# Tuning a minibinder against an ArsR family regulator

How does a small protein grip a surface where greasy side chains sit among amides, hydroxyls and charges? Covering a nonpolar group is usually favorable, but covering a polar one strips away water that the binder must replace. This site, on an ArsR family transcriptional regulator from Desulfurobacteriaceae, presents both kinds across helices, loops and a strand.

Target sequence: MTDCEKVAEILKALGHPTRVKIIKYLSDGEKCVKEIWQELGIPQPTVSQHINILKSAGIISFRKEGVKTCYKIEDPRAVEVIKLLSEEVK

Starting minibinder, 87 residues: SNGGPPYDNLSPAEMIRIFKRDAEDMAENVKEDIKKAKSPKEGEKHVKELKDYLKDMQKMMPPGIDVSDIIDELIKEAEKVLEKKKQ

All structures and effects here are computed rather than measured, with each outcome resting on how a structure prediction model rates the interface.

Each step mutates the template, meaning the best design so far, and is judged against it. Mutations are always in the binder, and target residues are labelled as such.

## Step 1: F19T and D25E

Problem: In helix 1, F19 grazes target Q44 and D25 forms a salt bridge with target K64. What do a smaller threonine and a longer acid do?

Solution: Predicted affinity falls. E25 keeps the bridge and T19 makes only marginal contact, while hydrogen bonds from R21 to target S48 and from M60 to target Q44 disappear. Either mutation could be responsible.

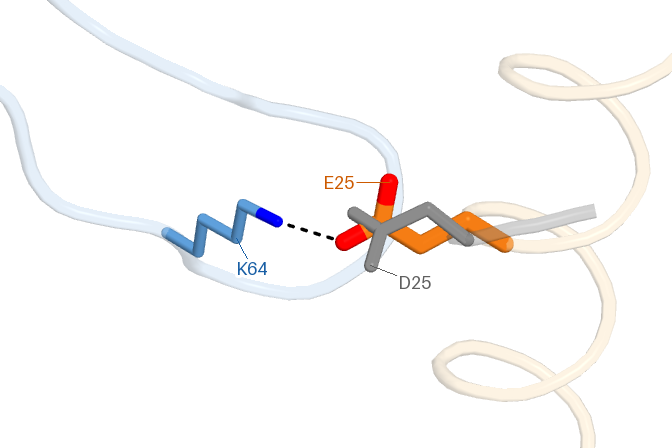
D25E beside target K64, with the old side chain gray, the new one orange and target residues blue. Only one of the repeated predictions is pictured each time, with dashes for its possible hydrogen bonds; the text follows the consensus of the predictions, so the two can differ.

## Step 2: I18L and M57I

Problem: I18 in helix 1 rests on target P45, and M57 in helix 2 on target W37 and Q44. Will other hydrophobic shapes serve?

Solution: The pair is predicted to be deleterious. Both keep their partners, but Y53 leaves target W37 and the same two hydrogen bonds vanish, suggesting that altered branching disturbs the neighbors.

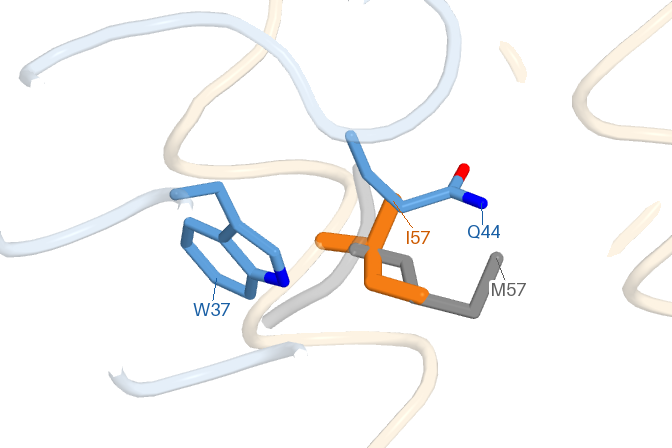
M57I with target W37 and Q44.

## Step 3: Y7P and Y53E

Problem: Loop residue Y7 lies against target H16 and P17, with a backbone hydrogen bond to the histidine. Y53 in helix 2 covers target K34, W37 and V67. What if both rings go?

Solution: Predicted affinity rises, and this becomes the template. P7 settles against target Q49, H50 and I53, while E53 forms a salt bridge with target K34 and still touches target V67. Proline may stiffen the loop usefully, though this step cannot separate the mutations.

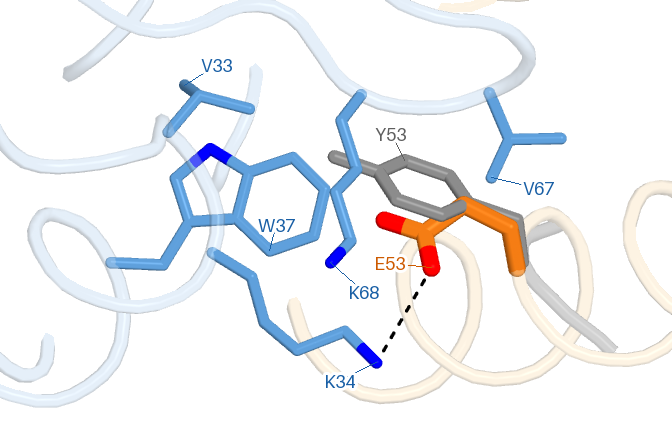
Y53E with target V33, K34, W37, V67 and K68.

## Step 4: I18M

Problem: I18 now contacts target P45 and Q49. How does flexible methionine compare?

Solution: It is predicted to be strongly deleterious. M18 additionally reaches target S48, but R21 loses its hydrogen bond to target Q49, and M60 its backbone bond to target Q44. Isoleucine's compact, branched shape probably seats the helix better.

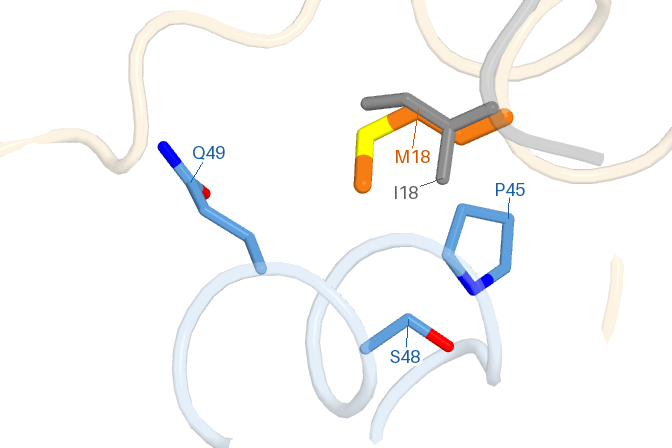
I18M with target P45, S48 and Q49.

## Step 5: D8T and I18H

Problem: Loop residue D8 skims target H16 and H50, and I18 sits on target P45 and Q49. Do threonine and histidine suit these spots?

Solution: Predicted affinity falls sharply. T8 hydrogen-bonds to target T46, but H18 retains only target P45, and P7 leaves target Q49 and H50. A polar ring may fit poorly against proline, although D8T could share the blame.

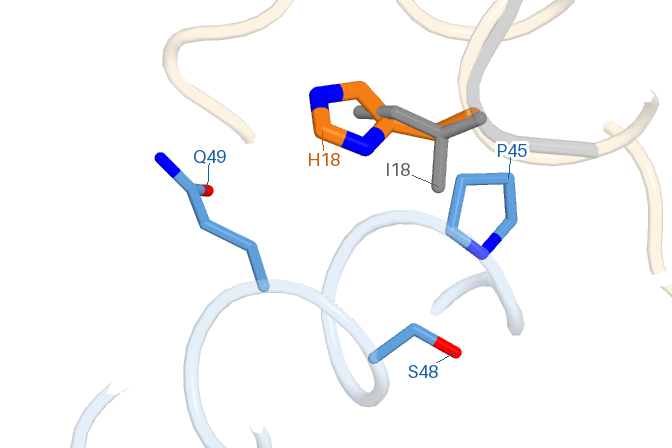
I18H with target P45, S48 and Q49.

## Step 6: I18T and F19R

Problem: I18 meets target P45 and Q49, while F19 brushes target Q44. Can this part of helix 1 turn polar?

Solution: The change is predicted to be highly deleterious. No reliable binding pose emerges, so there are no contacts to interpret. Losing adjacent hydrophobic residues might harm both the interface and the binder's fold.

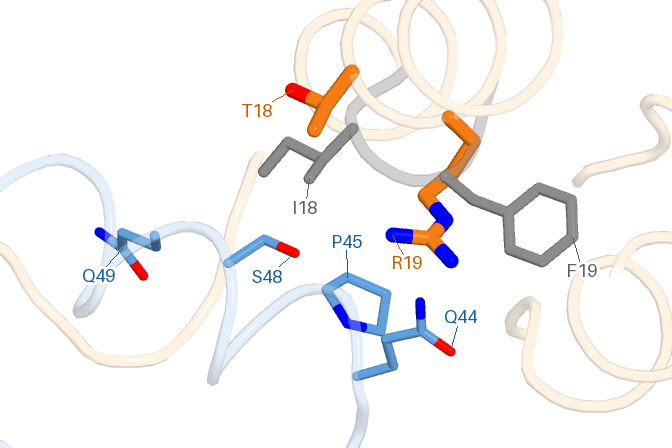
I18T and F19R with target Q44, P45, S48 and Q49.

## Step 7: N29Y and L50W

Problem: N29 in helix 1 only just reaches target K64 and G66, as L50 in helix 2 does target V67. What happens with large aromatics at both?

Solution: Predicted affinity falls steeply. Y29 leans on target K64 and W50 on target V67, but D25 loses its salt bridge and M60 leaves target Q44. The added bulk seems to displace existing interactions.

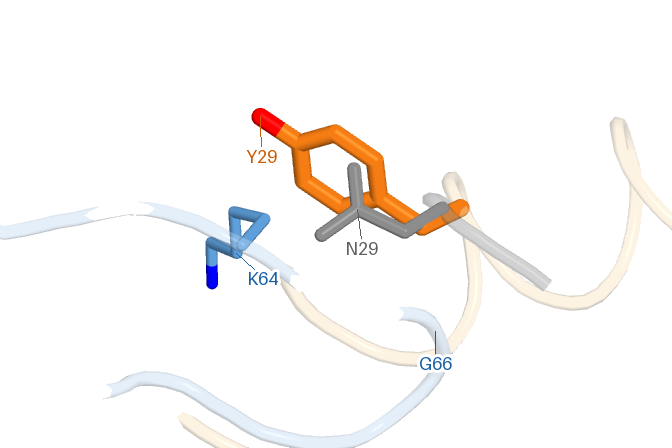
N29Y with target K64 and G66.

## Step 8: D22L

Problem: D22 in helix 1 hydrogen-bonds to target Q44 and S48. Can leucine, similarly shaped but nonpolar, stand in?

Solution: This mutation is predicted to be strongly deleterious. L22 touches both residues but its side chain can bond to neither, so it probably covers their polar groups without compensating for the water removed.

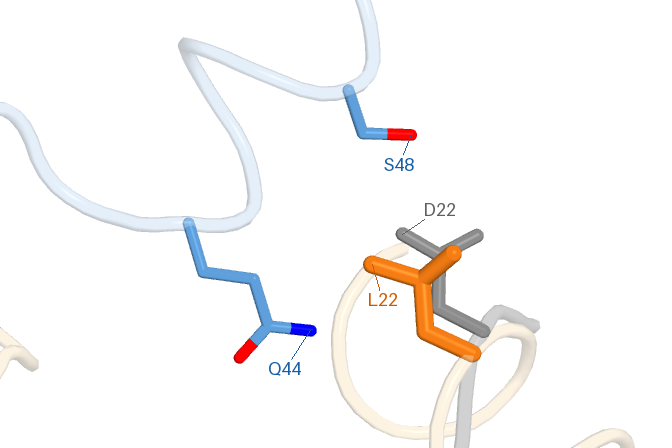
D22L with target Q44 and S48.

## Step 9: L10D

Problem: L10, in the loop before helix 1, nestles against target P45. What does a negative charge do here?

Solution: Predicted affinity falls. D10 gives up the proline and merely grazes target Q49, while P7 slips off target Q49 and H50. Leucine likely holds this loop down through nonpolar contact.

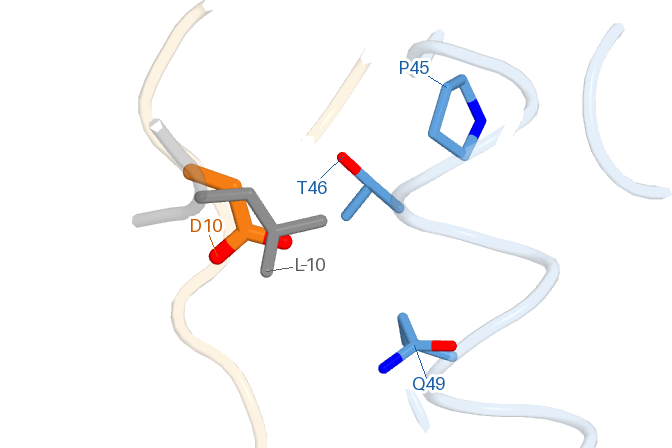
L10D with target P45, T46 and Q49.

## Step 10: L10N and M26S

Problem: L10 covers target P45, and M26 in helix 1 covers target V67. How do uncharged polar replacements fare?

Solution: Together they are predicted to be highly deleterious. N10 gains a hydrogen bond to target Q49 but leaves the proline, and S26 hardly reaches the valine. The new bond apparently cannot repay the lost packing.

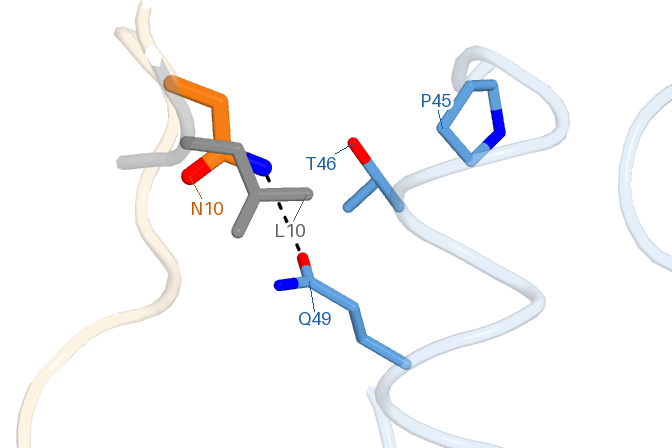
L10N with target P45, T46 and Q49.

## Step 11: G4E

Problem: G4, in the N-terminal loop, has no lasting contact with the target. Does giving it a side chain matter?

Solution: The mutation is predicted to be beneficial and joins Y7P and Y53E in the template. E4 hydrogen-bonds to target Q49, and no other contact is lost. Glutamate seems long enough to reach the amide without disturbing anything.

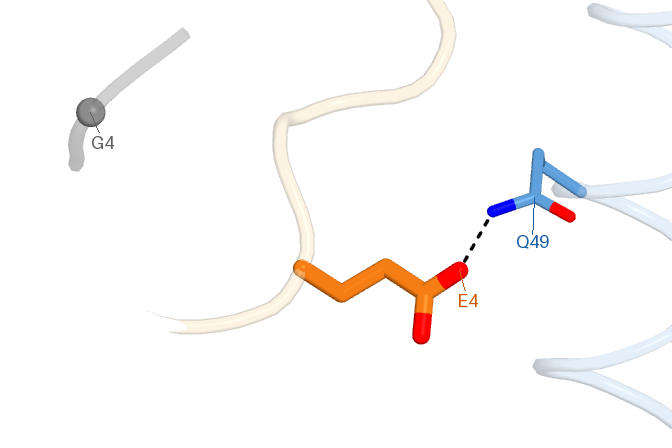
G4E with target Q49, the old binder laid onto the new pose.

## Step 12: M26I

Problem: M26 lies against target V67. What difference does a branched side chain make?

Solution: The swap is predicted to be neutral, so the template keeps methionine. I26 contacts the same valine, presumably offering a comparable nonpolar surface.

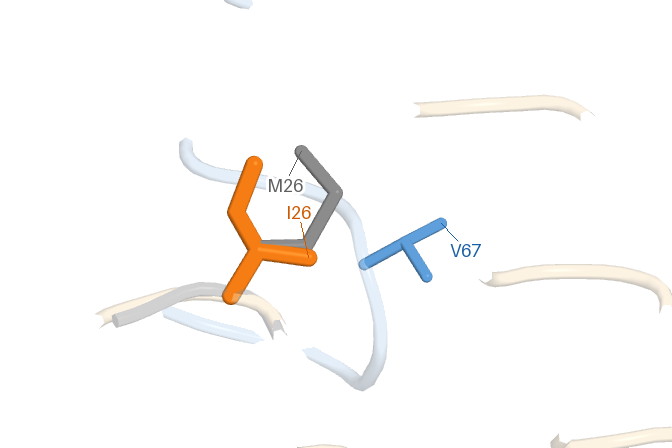
M26I with target V67.

## Step 13: P7Q

Problem: P7 sits against target Q49, H50 and I53. Would the loop prefer flexible, polar glutamine?

Solution: Predicted affinity falls. Q7 keeps target H50 and I53 and hydrogen-bonds to target R19, but E4 loses its bond to target Q49, and M60 its backbone bond to target Q44. Proline's rigidity may help position E4.

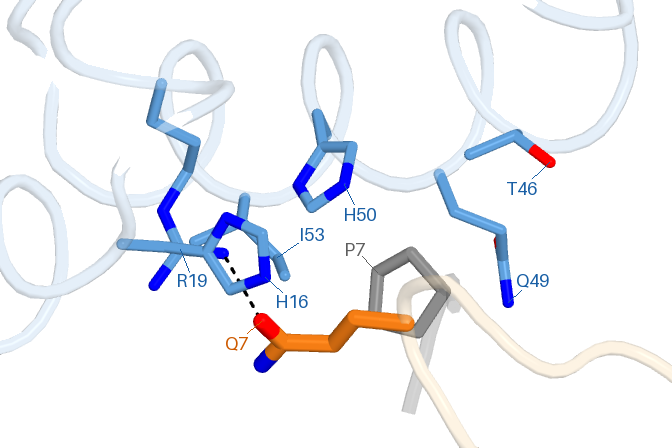
P7Q with target H16, R19, T46, Q49, H50 and I53.

## Step 14: M26F

Problem: M26 has target V67 as its partner. How does an aromatic ring do in its place?

Solution: Predicted affinity falls a long way. F26 still touches the valine, so the contacts do not explain the result. The ring may simply be too bulky or rigid.

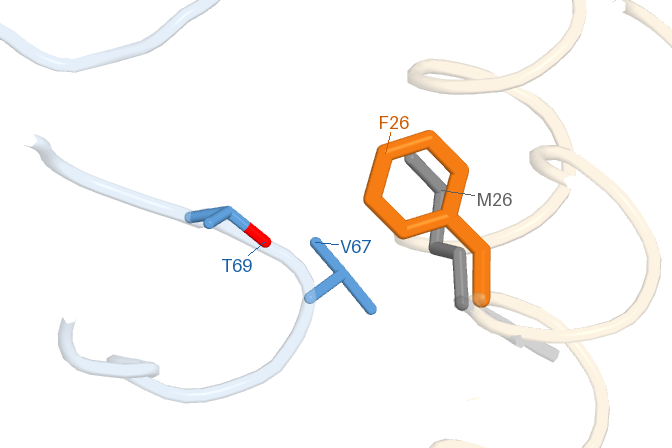
M26F with target V67 and T69.

## Step 15: F19L and D25A

Problem: F19 lightly touches target Q44, and D25 pairs with target K64. What follows from trimming both?

Solution: The combination is predicted to be deleterious. L19 remains at the fringe, while A25 loses steady contact with the target. The missing salt bridge is a plausible cause, but F19L may contribute.

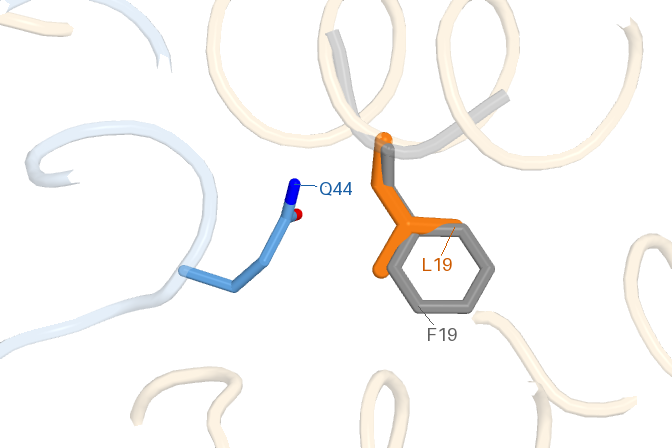
F19L with target Q44.

## Step 16: M26A

Problem: M26 reaches across to target V67. Is a methyl group enough?

Solution: Predicted affinity falls. A26 scarcely meets the valine, and although binder V30 now contacts it, that apparently does not compensate. Position 26 seems to favor a medium-sized hydrophobic residue.

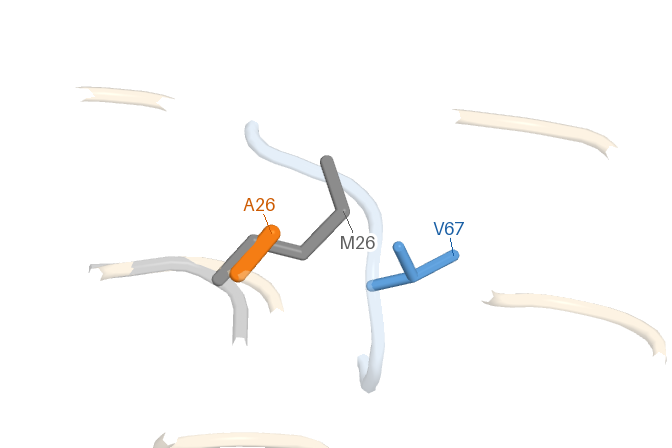
M26A with target V67.

## Step 17: E49F

Problem: Binder E49, in helix 2, also rests on target V67. What if phenylalanine faces the valine instead?

Solution: It is predicted to be strongly deleterious. F49 contacts target V67 and K68, and V30 reaches the valine too, but M26 and E53 both lose it. The ring probably crowds out better-fitting neighbors.

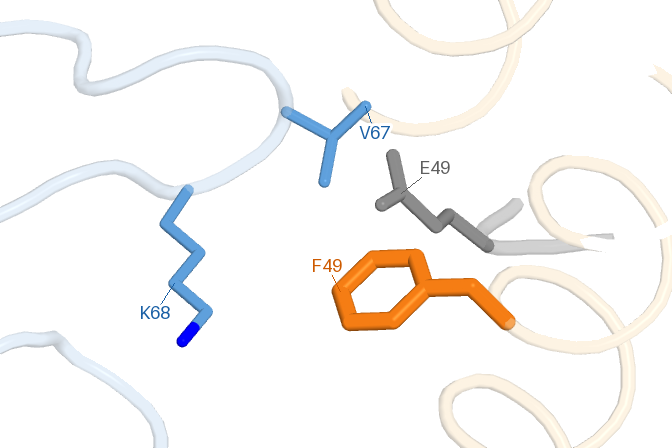
E49F with target V67 and K68.

## Step 18: E53Y

Problem: E53 forms a salt bridge with target K34 and touches target V67. What does restoring the original tyrosine do?

Solution: Predicted affinity holds about steady, and the template keeps E53. Y53 trades the bridge for packing against target K34, W37 and V67, seemingly an even exchange. This hints that Y7P drove the gain in step 3, though the template has since acquired G4E.

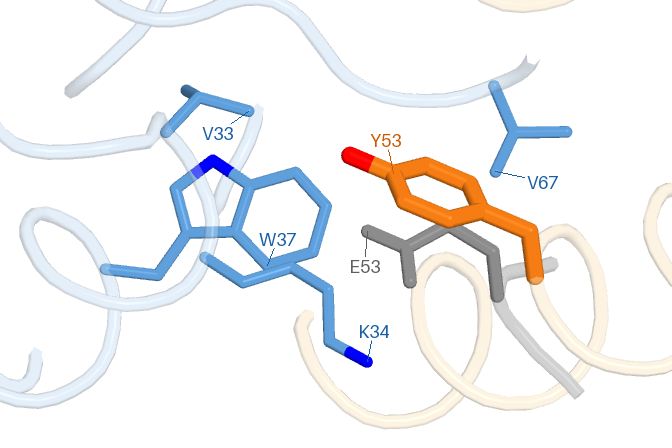
E53Y with target V33, K34, W37 and V67.

## Step 19: M26I and E53F

Problem: M26 and E53 share target V67, and E53 also pairs with target K34. How do isoleucine and phenylalanine behave together?

Solution: The pair is predicted to be beneficial and enters the template. I26 keeps the valine, F53 gives up the salt bridge and spans target W37 and V67, and M15 gains target P43. A fully nonpolar ring plausibly suits this patch. M26I alone is predicted to be neutral, which points to E53F or to cooperation between them.

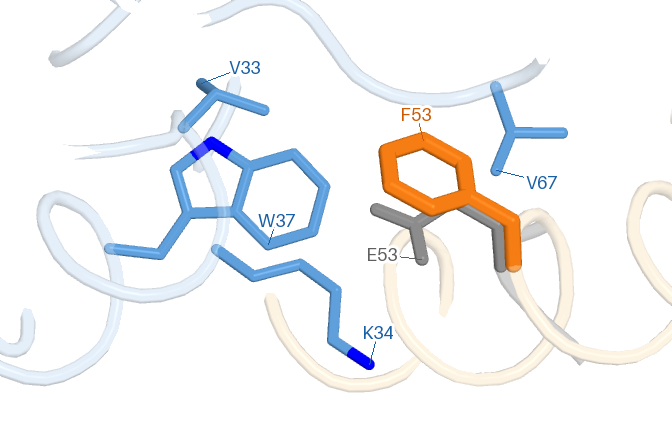
E53F with target V33, K34, W37 and V67.

## The resulting design: G4E, Y7P, M26I and Y53F

The design from step 19 is the best overall. Its modelled interface is confident, and its predicted affinity is far above that of the start.

Final sequence: SNGEPPPDNLSPAEMIRIFKRDAEDIAENVKEDIKKAKSPKEGEKHVKELKDFLKDMQKMMPPGIDVSDIIDELIKEAEKVLEKKKQ

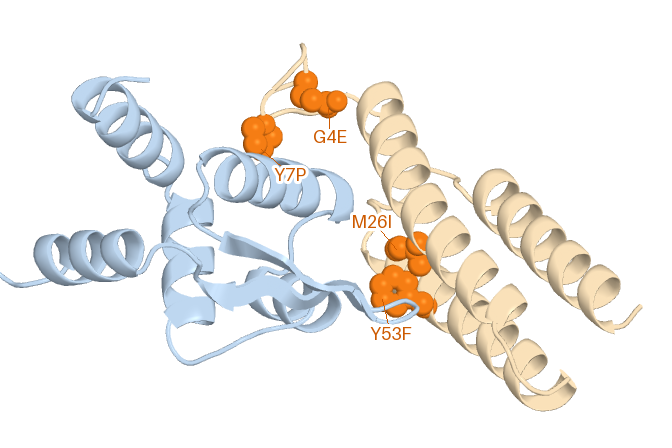
The whole final complex, with the target pale blue, the binder pale orange and side chains that differ from the start as orange spheres.

## What this target wants from a binder

The predictions favor well-fitted nonpolar groups on two patches. Around target P43 and P45, these are binder L10, M15, I18, M61 and P62, with I18 looking especially sensitive to shape. Around target W37 and V67, they are M57, M60, a medium-sized hydrophobic residue at 26 and, alongside I26, phenylalanine at 53.

The target's polar groups call for polar partners. D22 bonds to target Q44 and S48, R21 to target S48 and Q49, and E4 to target Q49, with proline favored nearby at binder position 7. The acids D25 and D56 meet target K64 and K34, respectively.

The predictions argue against polar residues at binder positions 10 and 18, a nonpolar one at 22, very small side chains at 26, and aromatic bulk at 26, at 49, or at 29 and 50 together. They tend to favor a new contact when it leaves the neighboring hydrogen bonds and packing intact.